Substitutions in a minibinder designed against a bacterial hydrogenase maturation protease

Target, a bacterial hydrogenase maturation protease: MDQPRKVVILGIGNLLLKDEGIGVHLIQTLEKETLPPGLELVDGGTSTLNILPLIKGADKIIVVDAMQAGGEPGSIYRCRPSDLIPSKDTPMSLHHIDFIQALKMAKLLGDDLEPRTIIFGVEPQEIGWEIGLSPPVQGKMPFLQKLVIEEALKDDQ

Starting minibinder, 74 residues: SRIDELVEKFERTLDELGVSEEIKELLSEIARNVAERGSIESAYSFEGLLKYVFGPRIENFRDFFEEVFEYIKQ

The site on the target combined a loop running from Gly45 to Asn50, the nearby Leu52, Pro53 and Lys56, and a helical surface from Leu94 to Leu109. It offered nonpolar side chains such as Leu49, Met105 and Leu108 alongside polar ones such as Thr46, Ser47 and Asp98. The binder met it with helices 2 and 3. All structures and effects on binding described here were estimated by computation, and none was tested experimentally.

Each mutant was made from the parent sequence, meaning the best design up to that point, and was compared with it.

The first mutant carried p.Arg37Lys in helix 2, where the binder's arginine lay against target Leu94 and formed a salt bridge with target Asp98. The substitution was predicted to disfavor complex formation strongly. Lysine only grazed Asp98 and lost the Leu94 contact. It kept the positive charge, so the position probably depended on arginine's longer reach and broad guanidinium group.

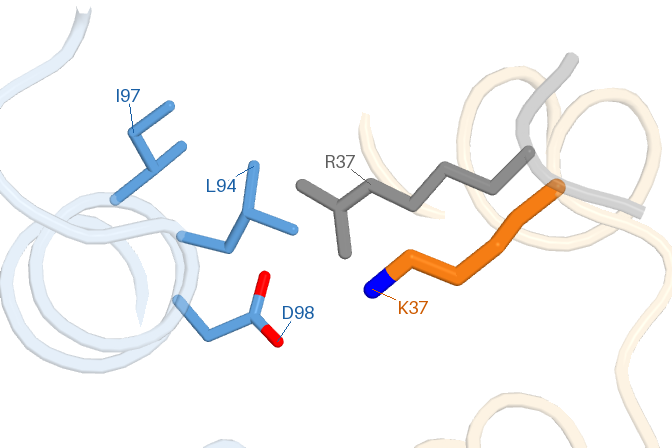
The p.Arg37Lys substitution, with the old side chain in gray, the new one in orange and target Leu94, Ile97 and Asp98 in blue. Only one of the repeated predictions is pictured each time, with dashes for its possible hydrogen bonds; the text follows the consensus of the predictions, so the two can differ.

The substitution p.Glu29Asp shortened a helix 2 side chain that brushed target Gln101. Against the target, this mutant was a predicted regression from the parent sequence. Aspartate made similarly faint contact with Gln101, so the contacts did not explain the loss. Its lower helix propensity may have contributed.

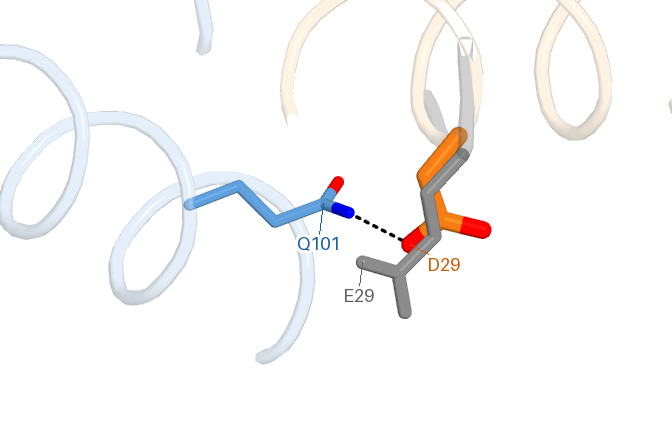
Binder p.Glu29Asp beside target Gln101.

In helix 3, p.Leu49Met replaced a binder leucine that rested on the target's own Leu49. Due to this substitution, the modeled interaction was reinforced, and the mutant became the parent sequence. Methionine kept the contact with target Leu49 and also reached target Ala102. Its longer, unbranched side chain probably filled this nonpolar part of the site more completely.

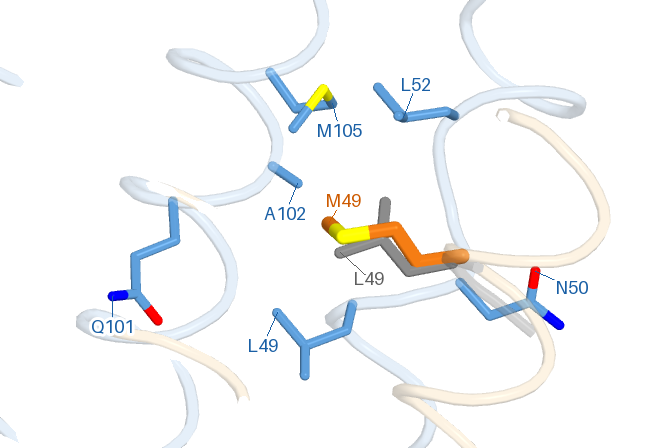
Binder p.Leu49Met among target Leu49, Leu52, Ala102 and Met105.

The substitution p.Asp4Glu lengthened an acidic residue in helix 1 that had no lasting contact with the target. The mutant was expected to bind about as tightly as the parent sequence and was not kept. Glutamate also stayed clear of the target, and it carried the same charge.

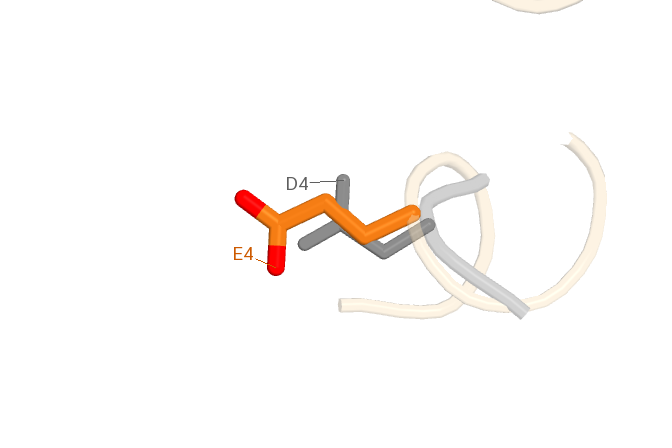
Binder p.Asp4Glu, with no target residue near enough to be drawn.

With p.Ala31Val, a larger, branched side chain entered a helix 2 position that did not steadily touch the target. The prediction left complex formation essentially unaffected, and the parent sequence stood. Valine gained no contact, which suggested that added bulk was of little use here even though the helix formed part of the interface.

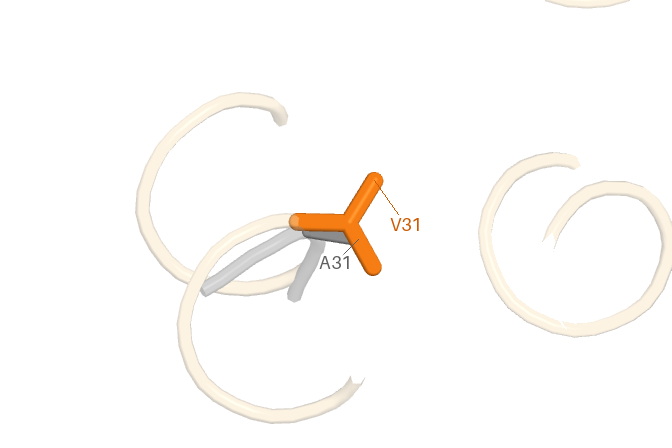
Binder p.Ala31Val, with no target residue in drawing range.

The next mutant combined p.Asn33His in helix 2 with p.Met49Glu in helix 3. Binder Asn33 had skimmed target Ile97 and Gln101, while binder Met49 had sat against target Leu49 and Ala102. The pair was a large predicted regression from the parent sequence. No reliable bound arrangement emerged, so new contacts could not be assigned. Burying a carboxylate among nonpolar groups is costly and was a plausible cause, although the histidine's share was unknown.

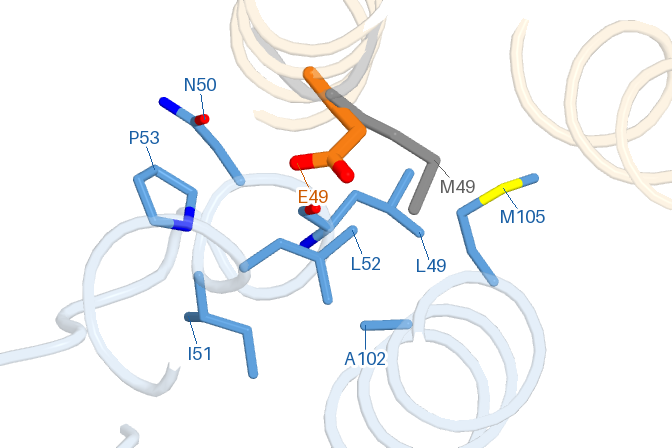
Binder p.Met49Glu, overlaid on the parent's pose, near target Leu49, Leu52, Ala102 and Met105.

Two helix 3 substitutions, p.Glu41Leu and p.Met49Lys, came together. Binder Glu41 had touched and hydrogen-bonded to target Thr46, and binder Met49 had contacted target Leu49 and Ala102. Due to the pair, the computed interaction was severely undermined. The binder could not be placed with confidence. Leucine has no side-chain group for hydrogen bonding, and lysine brought a charge to a nonpolar patch, so either or both could have been responsible.

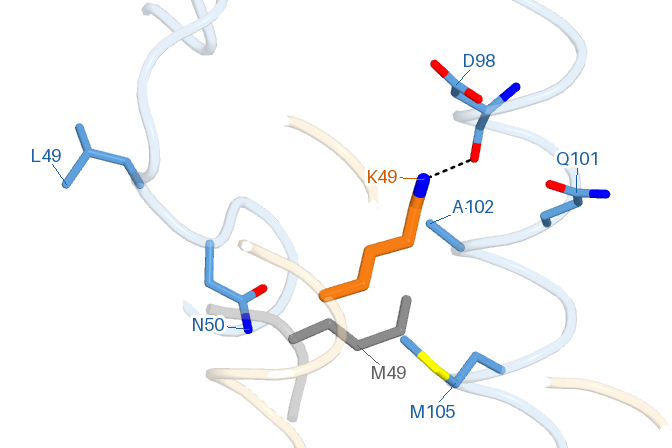
Binder p.Met49Lys with target Leu49, Asp98, Ala102 and Met105.

In helix 1, p.Arg12Lys exchanged one basic residue for another at a position with no persistent target contact. Predicted binding remained about as tight, and the substitution was not carried forward. Lysine likewise did not engage the target. Unlike binder Arg37, this arginine had no salt bridge to the target to lose, which probably explained the tolerance.

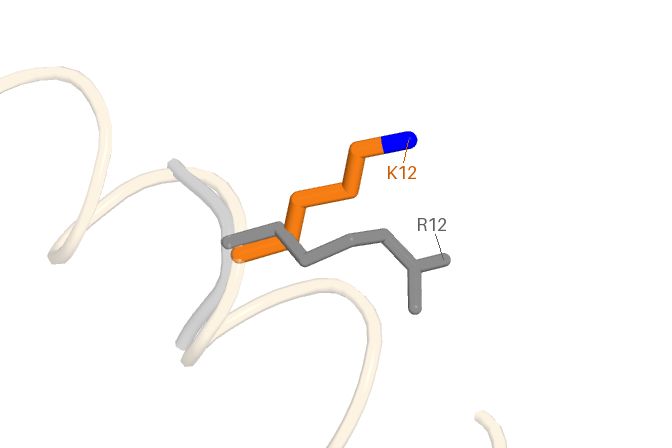
Binder p.Arg12Lys, with no target residue close enough to show.

The single substitution p.Met49Asn altered the binder residue lying against target Leu49 and Ala102. It was predicted to disfavor complex formation heavily, and no dependable pose was found. Asparagine is uncharged but short and polar, so the position appeared to need nonpolar bulk, beyond simply avoiding charge. That reading also fitted the mutants containing glutamate or lysine there.

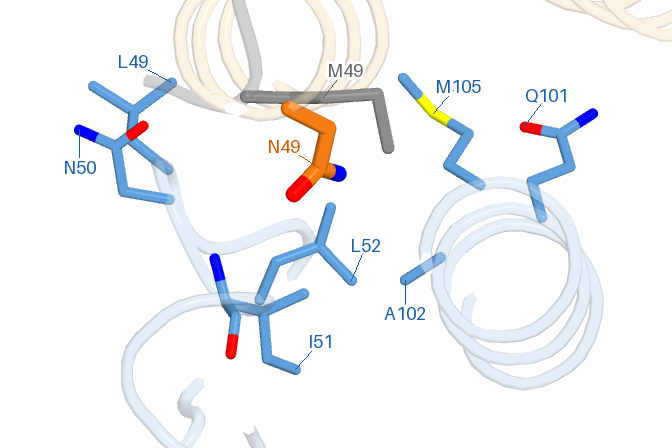
Binder p.Met49Asn near target Leu49, Asn50, Ala102 and Met105.

One mutant placed two aromatic residues on helix 2 through p.Glu29Trp and p.Arg37Phe. Binder Glu29 had lightly touched target Gln101, and binder Arg37 had engaged target Leu94 and Asp98. In the prediction, the mutant fell far below the parent sequence. Its position on the target was uncertain. Phenylalanine cannot form a salt bridge with Asp98, a likely handicap, but its effect could not be separated from that of the bulky tryptophan.

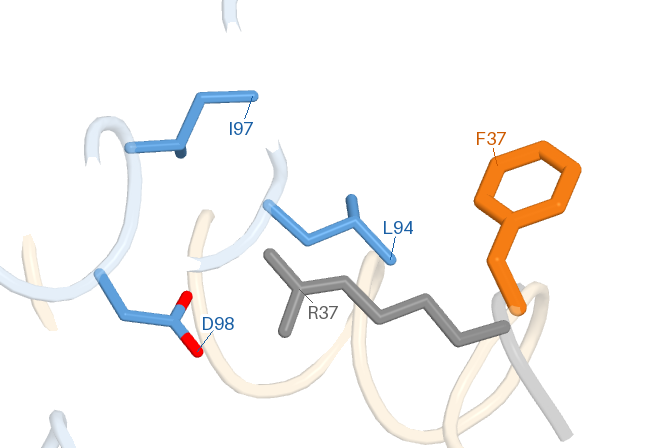
Binder p.Arg37Phe, superimposed on the parent's pose, with target Leu94, Ile97 and Asp98.

The substitution p.Arg62Lys fell in helix 4, where the arginine had no regular partner on the target. The modeled interaction was essentially undisturbed, and the parent sequence was retained. Lysine found no partner either, consistent with a conservative change outside the interface.

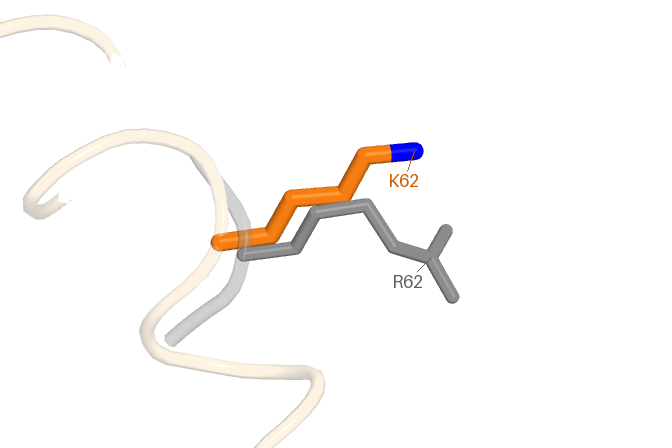
Binder p.Arg62Lys, with no target residue near enough to appear.

In helix 3, p.Tyr52Lys replaced a binder tyrosine that lay across target Leu52, Pro53 and Leu109. The mutant was expected to bind much less tightly. It yielded no trustworthy model of the complex. A slender, charged lysine was probably a poor replacement for a broad ring covering these nonpolar side chains.

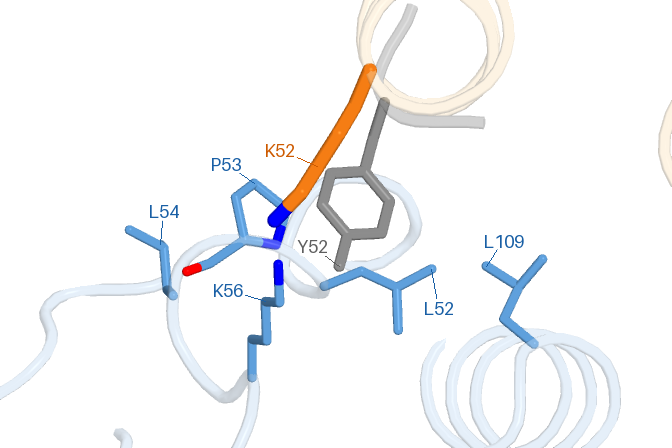
Binder p.Tyr52Lys, laid onto the parent's pose, near target Leu52, Pro53, Lys56 and Leu109.

The substitution p.Leu26Pro changed a helix 2 leucine that nestled against target Lys104, Met105 and Leu108. According to the prediction, it greatly disfavored complex formation. The bound arrangement was left unresolved. Proline lacks the backbone amide hydrogen that a helix uses for hydrogen bonding, so it may have distorted helix 2 as well as removing the leucine's packing.

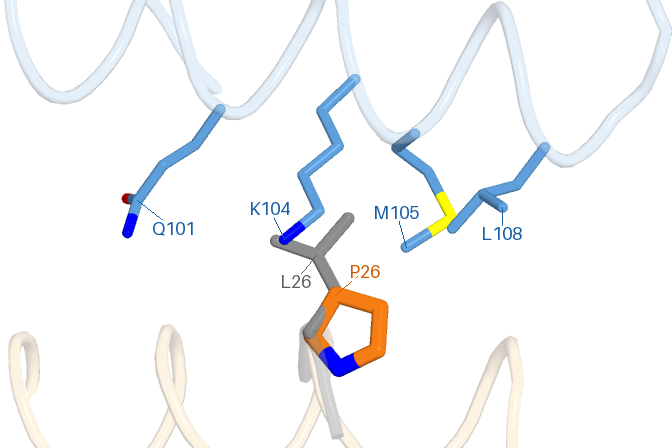
Binder p.Leu26Pro opposite target Gln101, Lys104, Met105 and Leu108.

Another mutant paired p.Glu29Trp with p.Arg37Leu, replacing the glutamate near target Gln101 and the arginine that spanned target Leu94 and Asp98. This was a large computed regression from the parent sequence, with no convincing placement on the target. Leucine could in principle pack against Leu94 but offered Asp98 no opposite charge. Since tryptophan was never tried alone, its contribution remained open.

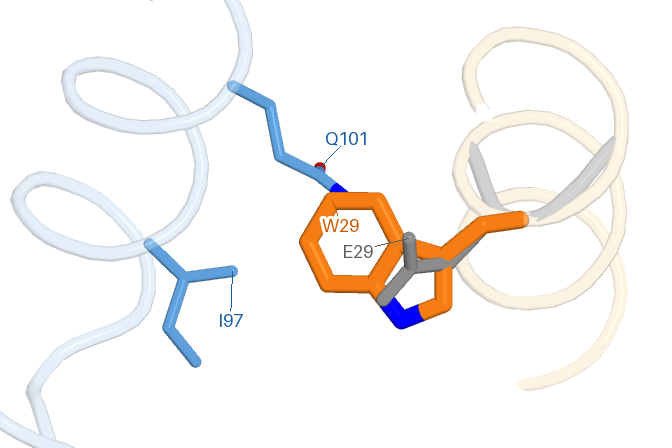
Binder p.Glu29Trp, overlaid on the parent's pose, beside target Ile97 and Gln101.

The substitution p.Val19Ala trimmed a residue in the binder loop before helix 2, where valine made no sustained contact with the target. Due to this change, the predicted interaction was strengthened, and the new parent sequence held both Ala19 and Met49. Alanine did not engage the target either, but binder Met49 now also packed against target Met105. The smaller loop residue may have let the helices settle differently, which would make the benefit indirect.

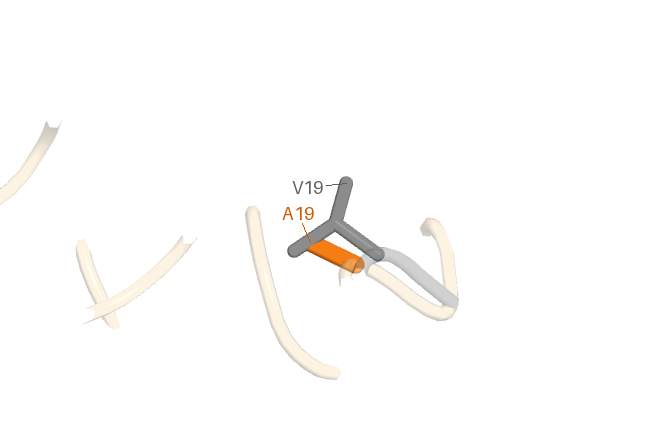
Binder p.Val19Ala, with no target residue within drawing distance.

The substitutions p.Leu26Asn and p.Tyr52Phe affected both contacting helices. Binder Leu26 had met target Lys104, Met105 and Leu108, and binder Tyr52 had covered target Leu52, Pro53 and Leu109. Together they were predicted to leave the binder holding the target far less tightly. Asparagine kept Met105 and Leu108 but lost Lys104, whereas phenylalanine retained the tyrosine's partners and added target Lys56. This pointed to the short, polar asparagine as the likelier cause, although neither substitution was isolated.

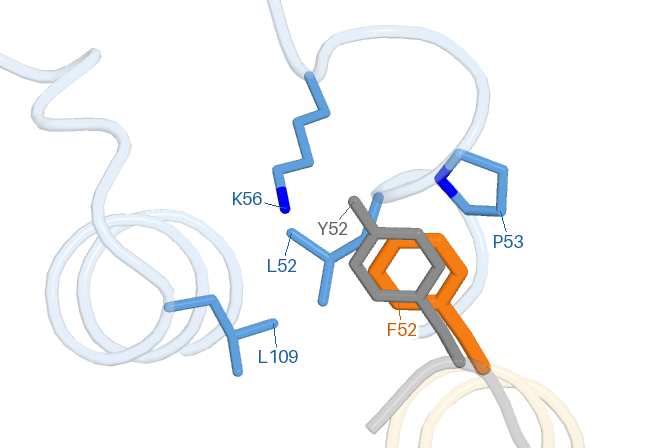
Binder p.Tyr52Phe with target Leu52, Pro53, Lys56 and Leu109.

On its own, p.Leu26Gln put an amide in place of the same leucine beside target Lys104, Met105 and Leu108. It was computed to disfavor complex formation sharply. Glutamine still reached those residues, so a loss of partners did not account for the result. More likely, a polar group was poorly suited to burial against methionine and leucine, an inference that also fitted the mutant with asparagine here.

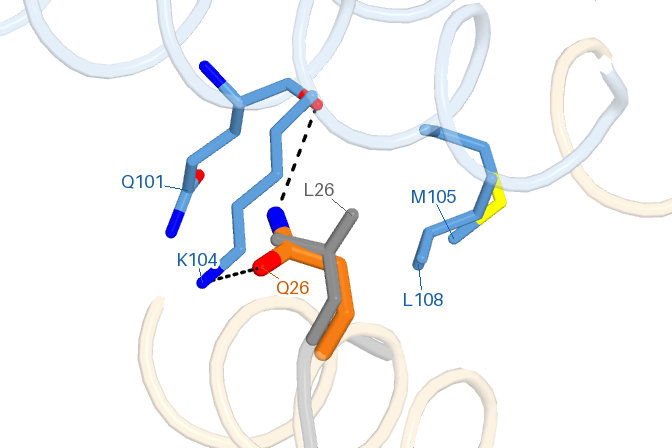
Binder p.Leu26Gln facing target Gln101, Lys104, Met105 and Leu108.

The substitution p.Arg37Lys recurred in the parent sequence carrying Ala19 and Met49, where the arginine still contacted target Leu94 and paired with target Asp98. It was again a large predicted regression. This time lysine kept the Leu94 contact, but the salt bridge was absent, and binder Glu41 no longer packed against target Thr46. Both lysine mutants lacked the bridge to Asp98, making that the most consistent explanation.

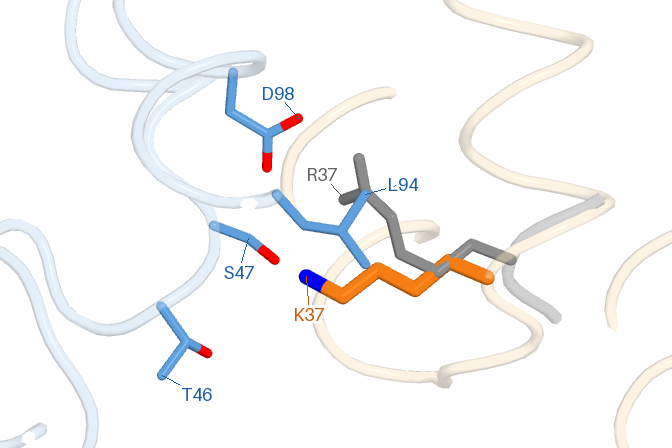
Binder p.Arg37Lys with target Thr46, Ser47, Leu94 and Asp98.

A further mutant joined p.Ser42Gln in helix 3 with p.Pro56Glu in helix 4. Binder Ser42 had only glanced against target Ser47 and Leu49, and binder Pro56 had no stable target contact. Due to the pair, the modeled interaction was reinforced, and both were carried forward. Glutamine packed against target Ser47 and Asp98 and hydrogen-bonded to Asp98, while the glutamate stayed off the target. The longer amide may have helped by spanning the target's loop and helix, and replacing proline may have benefited helix 4, but neither substitution could be credited alone.

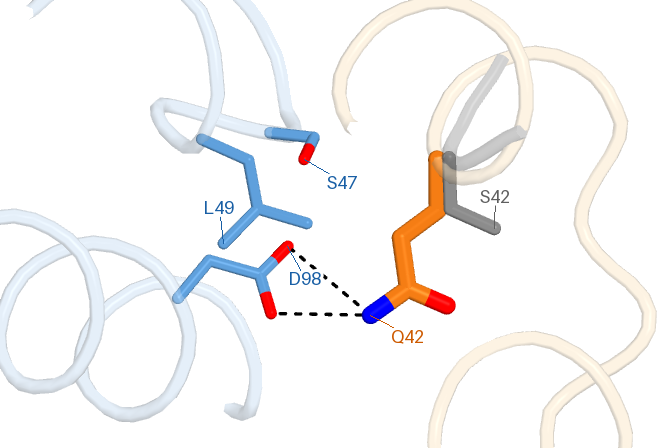
Binder p.Ser42Gln beside target Ser47, Leu49 and Asp98.

The best design overall contained p.Val19Ala, p.Ser42Gln, p.Leu49Met and p.Pro56Glu. It was predicted to be a far better binder than the starting design, and its interface was modeled with confidence.

Final minibinder: SRIDELVEKFERTLDELGASEEIKELLSEIARNVAERGSIEQAYSFEGMLKYVFGERIENFRDFFEEVFEYIKQ

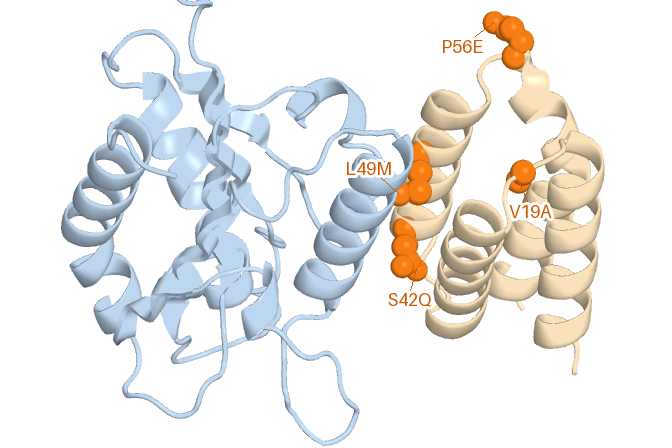
The whole final complex, with the target in pale blue, the binder in pale orange and the side chains that differ from the start as orange spheres.

Against this target, the predictions favored a nonpolar binding face with specific polar contacts beside it. Binder position 49 did best with methionine, which in the final complex reached target Leu49, Leu52, Ala102 and Met105. Position 26 favored leucine against target Lys104, Met105 and Leu108, and position 52 favored an aromatic ring, tyrosine in the best design, over target Leu52, Pro53 and Leu109. Binder Glu22, Ile23, Leu27, Ile30, Phe46 and Val53 completed the packing but were never varied.

On the polar side, the predictions favored arginine at binder position 37 for its salt bridge to target Asp98. The best design also had binder Gln42 hydrogen-bonded to that aspartate, Glu41 to target Thr46, and Ser45 to the target loop at Ser47, Leu49 and Asn50, although their separate contributions were not established. The predictions argued against polar or charged residues at binder position 49, amides or proline at 26, lysine at 37 or 52, and aspartate at 29. Conservative substitutions away from the interface mostly made no difference, with the exception of loop position 19, where the smaller alanine was preferred.